Mutating a minibinder against a DUF1064 domain-containing protein

The target is a DUF1064 domain-containing protein with this sequence: MRANTLLALGRLKPGQMNKTETAYRDHLRALKAAGEVLDFRFEAITLKLAQDLRYTPDFFVLKPDGSIEFHEVKGSRAIFRDDAKAKCKMCAQLNQWATLIVVYPRRKKDGGGWEYETFEPSNLW

The starting minibinder has this sequence: EISKKELEELLKKLKKKLPPLARYWMKYLKDAREEAKKKGEEAAERAEQRAYEWLRKILKKHPKLIN

This is the structural model for those sequences.
């Protein structure tokens, strides 16, 4: 069984996972073991958003129904800066074959777990 | 049963459109087959068939990845 790998096909040298990303990876491992996720990879796909502008979502996630998701992990809403938001918005608009989801940890006193925010493409005209 | 020739052609199209996803899938398939082969060639063939079925399902859901 290949529950996790740092060496996914097409992946450049992996970056260091922070504590929140590590916790989320462990969550994805549990979802895969439960059959709710088919596979996932940390920093597996780098997407070109514009000339000389690239974005590598934290996690590439395959769902059993054939859905493709990118999960971007943030420690809190306060640290999700405007430049990162712009890349997420561009990514969602340009790559509509996938769903871009931003993930925040919920504080233990609020019940723990994860909160999800989906970035939807817009009708531009 | 899924035609391997059809799926190989789909992988070629995916490789032109989004090379990192195609490379990811080729590695996924190879690893699934090799792990299952520890239980015999029939298990390896079944694992390969399941991986092809998932790829076909993904590409049917997202046809712009190959069109």
């Amino acid at each position: 069984m290949r529950a996790n790998t740092l060496l996914a096909l097409g992946r450049l040298k992996p970056g260091q996972m922070n504590k929140t990303e590590t916790a989320y990876r462990d969550h994805l491992r549990a979802l895969k073991a439960a059959g709710e996720v088919l596979d996932f990879r940390f920093e597996a796909i780098t997407l070109k958003l514009a000339q000389d502008l690239r974005y590598t979502p934290d996690f590439f996630v395959l769902k059993p129904d054939g859905s493709i998701e990118f999960h971007e992990v943030k420690g809190s809403r306060a640290i999700f800066r405007d430049d990162a938001k712009a890349k997420c918005k561009m990514c969602a608009q340009l790559n509509q074959w996938a769903t871009l989801i931003v993930v925040y940890p919920r504080r233990k006193k609020d019940g723990g777990g994860w909160e999800y925010e989906t970035f939807e493409p817009s009708n531009l005209w | 049963e899924i035609s391997k020739k059809e799926l190989e052609e789909l992988l070629k199209k995916l490789k032109k459109k989004l090379p990192p996803l195609a490379r990811y899938w080729m590695k996924y398939l190879k690893d699934a087959r090799e792990e299952a082969k520890k239980k015999g060639e029939e298990a390896a063939e079944r694992a390969e068939q399941r991986a092809y079925e998932w790829l076909r399902k993904i590409l049917k859901k997202h046809p712009k990845l190959i069109n």

All structures and outcomes described here are computed rather than measured, and come from assessing the interface in predicted complexes.

Round 1. The first mutation is L21S, in helix 2 of the binder, where Leu21 rests against the target's Ile45 and Phe60. Predicted affinity falls sharply, and the starting sequence remains the working design. The variant cannot be placed on the target with confidence, so its contacts are unknown. A small, polar serine probably cannot cover the nonpolar surface that leucine shields from water.

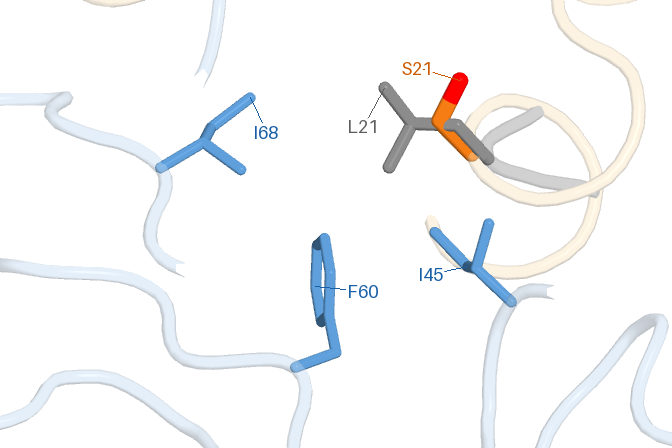
L21S is laid onto the earlier design's pose, with the old side chain in gray, the new one in orange and the target's Ile45, Phe60 and Ile68 in blue. The close-ups each come from a single predicted structure, whose polar contacts are dashed; the text follows the consensus of the predictions, so the two can differ.

Round 2. L21E replaces the same leucine, next to the target's Ile45 and Phe60, with a longer, negatively charged side chain. The modelled interaction gets much weaker, and leucine stays. Again no reliable pose emerges. Burying a carboxylate among hydrophobic residues means stripping away its water with little in return, which is a likely cause of the loss.

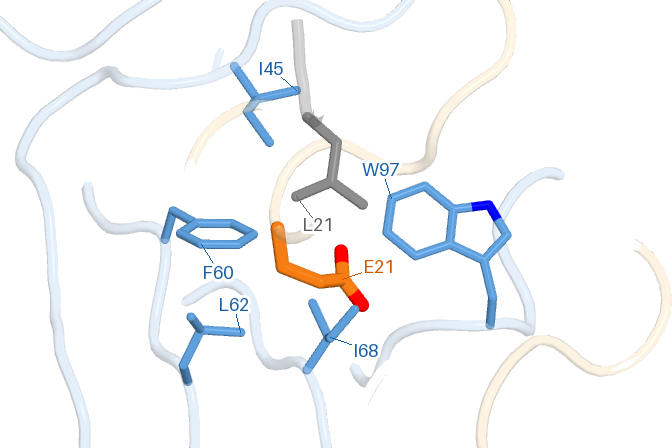
L21E is laid onto the earlier design's pose, near the target's Ile45, Phe60, Leu62, Ile68 and Trp97.

Round 3. K27L changes a helix 2 lysine that has no consistent contact with the target. Predicted affinity is essentially unchanged, so the working design keeps Lys27. The leucine only grazes the target's Arg41. A hydrophobic side chain generally helps when it has a surface to bury against, and this one seems to find too little.

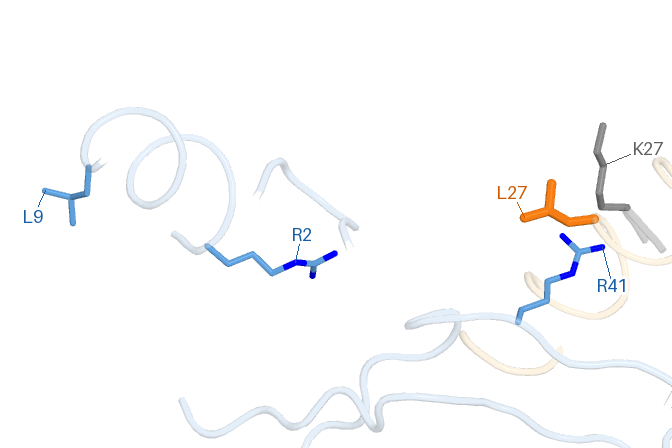
K27L is shown with the target's Arg2, Leu9 and Arg41.

Round 4. Y24W enlarges an aromatic residue in helix 2. The binder's Tyr24 forms a hydrogen bond with the target's Asp39 and lies against its Arg41, Phe60 and Leu62. The mutation is predicted to diminish binding and is not kept. The pose is too uncertain to assign contacts to the tryptophan. Tyrosine may suit this site because it combines a ring for packing with a hydroxyl for the aspartate, an arrangement the bulkier indole cannot copy.

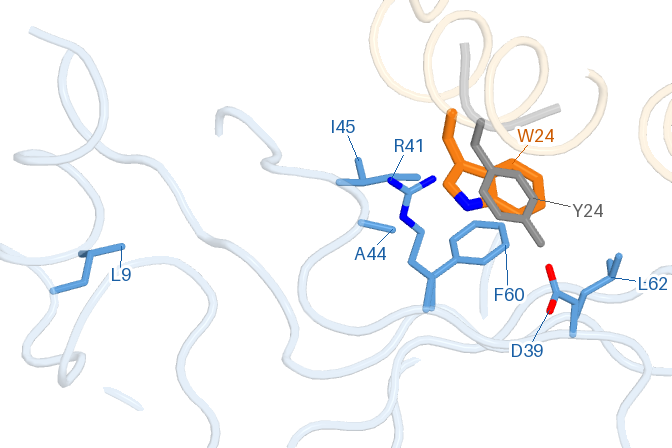
Y24W is shown among target residues including Asp39, Arg41, Phe60 and Leu62.

Round 5. In helix 3, I58H replaces an isoleucine that touches the target's Leu62, Gly66 and Ile68. Predicted affinity rises, and I58H enters the working design. The histidine sits against the target's Ile68 and Trp97 and makes a hydrogen bond to the Trp97 backbone. The gain plausibly comes from a ring that can both pack and pair with a polar backbone group, whereas an isoleucine side chain can only pack.

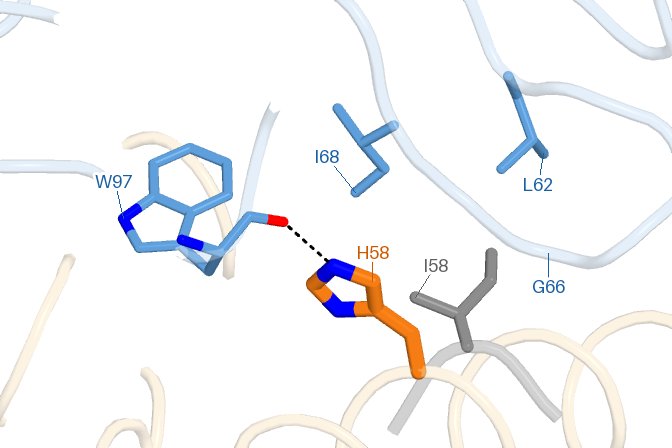
I58H is shown with the target's Leu62, Gly66, Ile68 and Trp97.

Round 6. L7A/L29I alters the binder's Leu7 in helix 1 and Leu29 in helix 2, neither of which is in regular contact with the target. The pair is superior by the score, and both mutations are carried forward. The new residues make no lasting target contact either, but the interface shifts elsewhere. The binder's Lys57 gains a hydrogen bond to the backbone of the target's Pro64, and both Lys57 and Lys61 settle against the target's Gly66. Meanwhile, the binder's Pro20 eases away from the target's Ile45, and His58 stops packing against the target's Trp97. A small adjustment of the binder's helices could be responsible, though neither mutation can be credited alone.

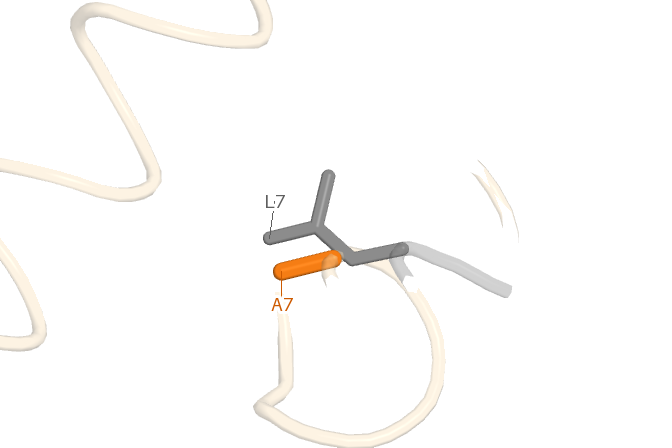
L7A is shown with no target residue close enough to be drawn.

Round 7. L65I swaps a leucine for its isomer in the loop at the binder's C-terminal end, where Leu65 leans on the target's Trp97. The modelled interaction gets weaker, so Leu65 is retained. Isoleucine touches the same tryptophan, and the contacts therefore do not explain the difference. Branching closer to the backbone may make the fit less comfortable.

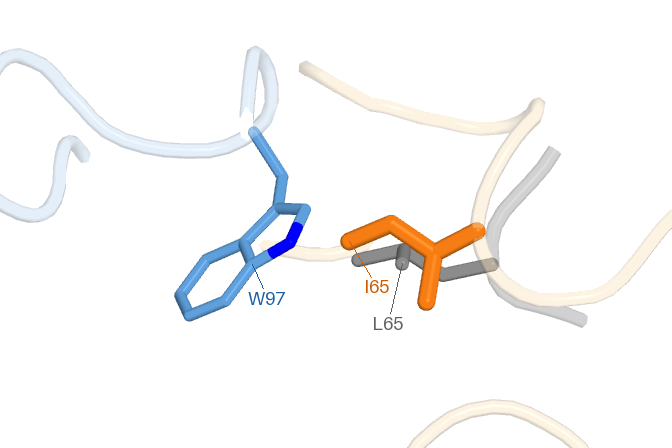
L65I is shown beside the target's Trp97.

Round 8. L21V shortens the binder's Leu21, which in the current working design contacts the target's Phe60 and Trp97. The variant is far inferior by the score and is set aside. Valine still reaches Trp97 but loses Phe60. Being hydrophobic is apparently not enough here, as the side chain also seems to need the length and shape to fit against both rings.

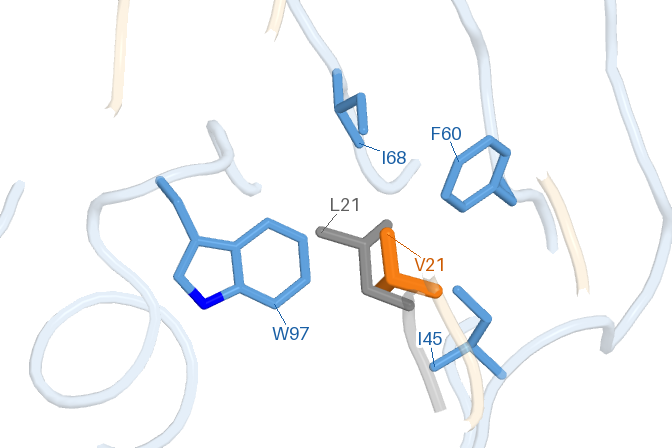
L21V is shown with the target's Ile45, Phe60, Ile68 and Trp97.

Round 9. Y28W puts a larger ring in place of the helix 2 tyrosine that lies against the target's Asp39. Predicted affinity falls steeply, and Tyr28 stays. The tryptophan spreads across the target's Leu38, Asp39 and Leu62, while the binder's Lys61 leaves the target's Gly66 and forms a salt bridge with its Asp65. These added contacts do not account for the loss. The extra bulk may disturb how the helices sit, and a broader footprint need not mean a better fit.

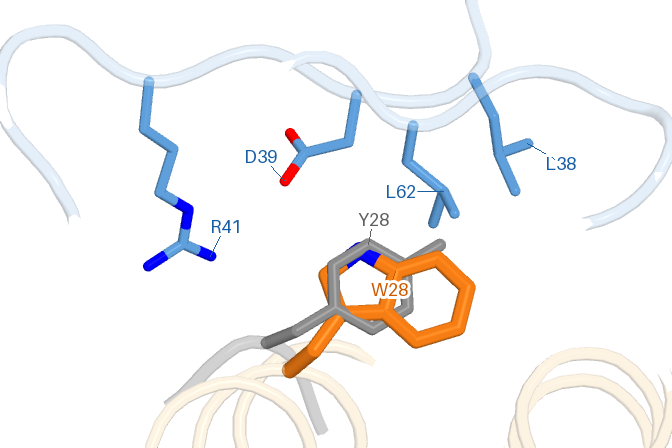
Y28W is shown with the target's Leu38, Asp39, Arg41 and Leu62.

Round 10. L21Y introduces an aromatic side chain where the binder's Leu21 meets the target's Phe60 and Trp97. This is predicted to diminish binding greatly, leaving the working design as it is. Tyrosine keeps both partners and also reaches the target's Ile45 and Ile68, so lost contact is not the explanation. Its rigid ring and polar hydroxyl may be awkward in a nonpolar site that accommodates leucine well.

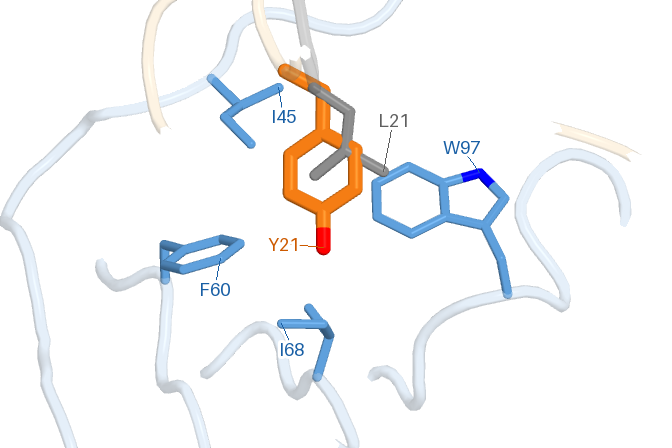
L21Y is shown among the target's Ile45, Phe60, Ile68 and Trp97.

Round 11. L21A trims the same leucine, the partner of the target's Phe60 and Trp97, to a methyl group. The modelled interaction becomes far weaker, and the mutation is dropped. Alanine reaches neither ring and merely brushes the target's Ile45. The binder's Pro20 now packs against Ile45, and its Lys61 trades contact with the target's Gly66 for a hydrogen bond to the Asp65 backbone. Alanine favors a helix, but that probably cannot make up for the missing hydrophobic bulk.

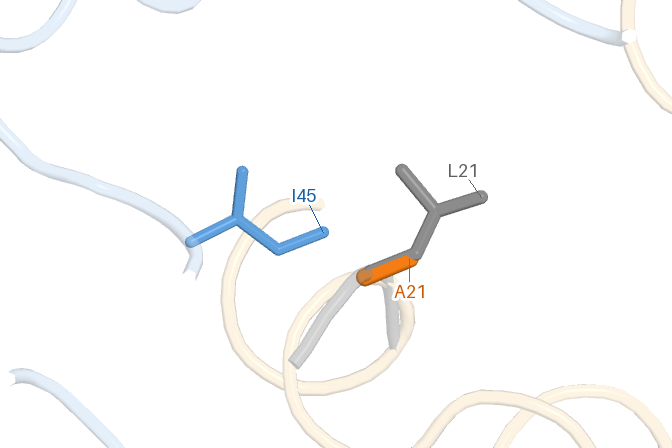
L21A is shown near the target's Ile45, with the old binder laid onto the new pose.

Round 12. P20K replaces a proline early in helix 2 that only lightly touches the target's Ile45 and Thr46. By the score, the result is much inferior, so Pro20 remains. Lysine packs against Ile45 and forms a hydrogen bond with the Thr46 backbone, but farther along the helix the binder's Asp31 loses its salt bridge to the target's Arg41. Proline's constrained backbone may help set the start and direction of the helix, a role that new local contacts would not replace.

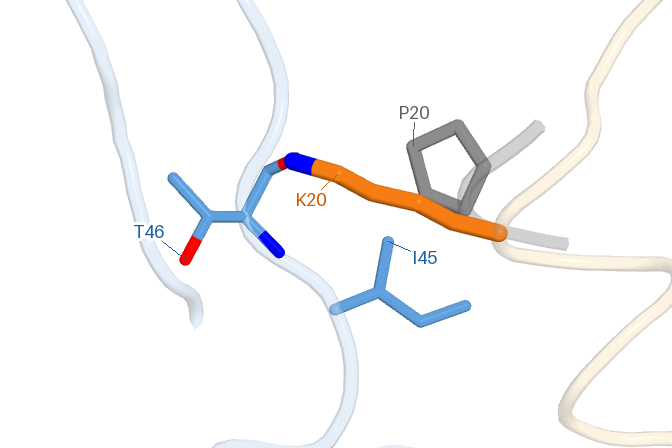
P20K is shown with the target's Ile45 and Thr46.

Round 13. P20I/D31L places hydrophobic residues at two helix 2 positions: Pro20, which skims the target's Ile45 and Thr46, and Asp31, which pairs with the target's Arg41. Predicted affinity falls a long way, and neither mutation is kept. Ile20 rests on the target's Ile45, while Leu31 finds no stable partner. The binder's Tyr24 and Trp54 lose contact with the target's Arg41 and Pro64, respectively, although His58 gains packing with the target's Trp97 and Lys61 a salt bridge to its Asp65. As in the previous round, both the proline and the Asp31 salt bridge are gone, and either loss could be to blame.

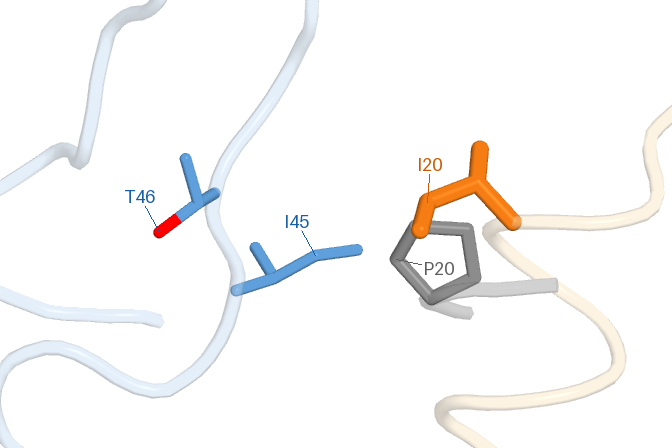
P20I is shown beside the target's Ile45 and Thr46.

Round 14. K57P falls within helix 3, where Lys57 forms a hydrogen bond to the backbone of the target's Pro64 and lies along its Asp65 and Gly66. The modelled interaction weakens greatly, and lysine is retained. Proline makes only a glancing contact with Asp65. The binder's His58 gains packing against the target's Trp97, while Lys61 comes away from the target's Gly66. Proline lacks both lysine's reach and the backbone amide hydrogen needed inside a helix, so it probably distorts this segment as well as removing contacts.

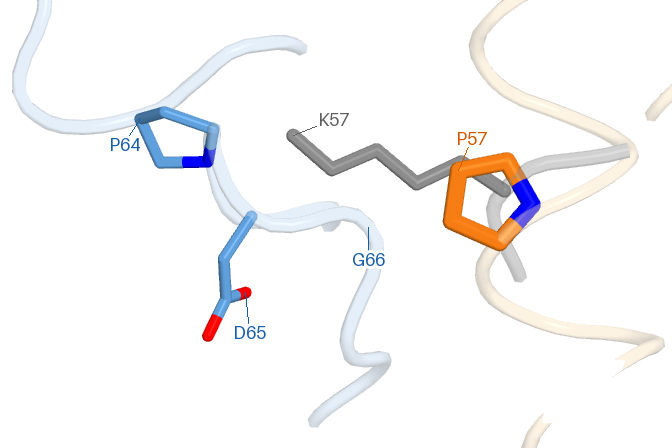
K57P is shown with the target's Pro64, Asp65 and Gly66.

Round 15. Y28R/H62R brings in two arginines. The binder's Tyr28 touches the target's Asp39, while His62, in the loop after helix 3, packs against the target's Trp97 and forms a hydrogen bond to its backbone. The pair is predicted to diminish binding severely and is discarded. Arg28 makes a salt bridge with Asp39 but also comes close to the target's positively charged Arg41. Arg62 touches the target's Gly66 and bonds to the backbones of Gly66 and Trp97, yet no longer packs against the tryptophan. Elsewhere in the binder, Leu21 gains the target's Ile68, Lys57 loses Gly66, and Lys27 no longer holds its charge near Arg41. Repulsion at position 28 and lost ring packing at position 62 are both plausible causes, and this round cannot separate them.

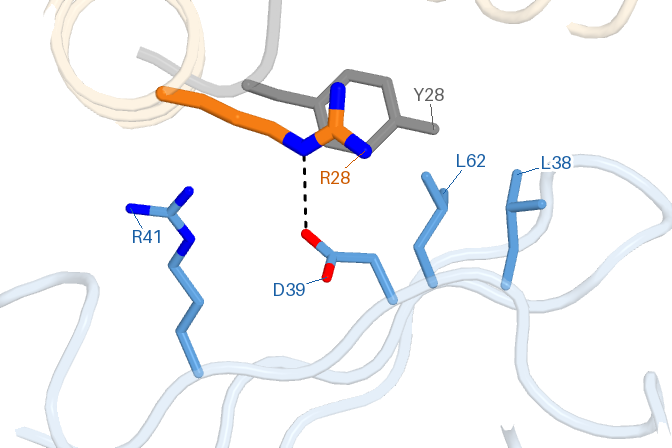
Y28R is shown among the target's Leu38, Asp39, Arg41 and Leu62.

Round 16. W54T puts a small side chain in place of the helix 3 tryptophan that contacts the target's Leu38 and Pro64. The mutation is predicted to boost binding greatly and joins the working design. Threonine lies against the target's Leu38 and Leu62. New packing also appears between the binder's Pro20, Trp25 and His58 and the target's Ile45, Ile68 and Trp97, respectively. The binder's Lys57 gives up its hydrogen bond to Pro64, and both Lys57 and Lys61 leave the target's Gyl66-containing turn at Gly66 while staying beside Asp65. Removing the bulky ring may let the binder settle more closely onto the hydrophobic surface.

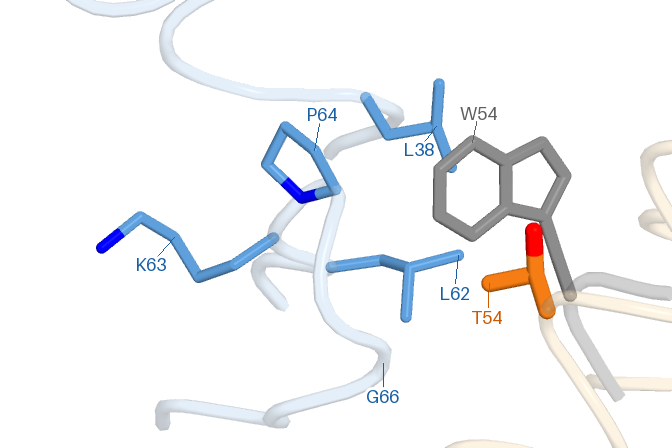
W54T is shown with the target's Leu38, Leu62, Lys63, Pro64 and Gly66.

The best design in the series carries L7A/L29I/W54T/I58H. It is far superior to the start by the score, and its interface is predicted with confidence.

Its sequence is: EISKKEAEELLKKLKKKLPPLARYWMKYIKDAREEAKKKGEEAAERAEQRAYETLRKHLKKHPKLIN

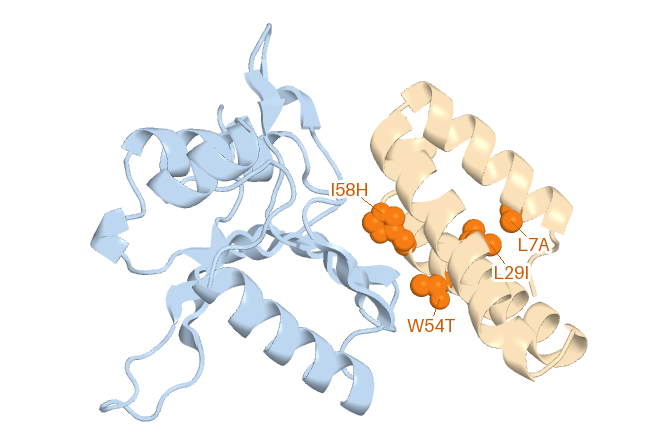
The final complex is shown with the target in pale blue, the binder in pale orange and the side chains that differ from the start as orange spheres.

The predictions favor a binder that covers the target's hydrophobic Ile45, Phe60, Leu62, Ile68 and Trp97 with side chains of closely matched size. On the binder's helix 2, position 21 shows the clearest preference: leucine fits against Phe60 and Trp97, and the smaller, polar, charged and aromatic replacements tried all fare far worse. Tyrosine is favored over tryptophan at positions 24 and 28, both next to the target's Asp39. The binder's Trp25 covers the target's Leu62 and Ile68, while its Leu18, His62 and Leu65 gather around the target's Trp97, with leucine preferred to isoleucine at position 65.

On helix 3, the predictions favor a compact threonine at position 54 and a histidine at position 58, which in the final model combines packing with a hydrogen bond to the backbone of the target's Gly66. Salt bridges join the binder's Asp31 and Lys61 to the target's Arg41 and Asp65, respectively, though their individual worth is untested. Proline is best kept at binder position 20 and avoided at position 57, inside a helix. Above all, the predictions argue against shrinking or charging the binder's Leu21, and against adding bulk at positions 21, 24 and 28, even where a larger side chain touches more of the target.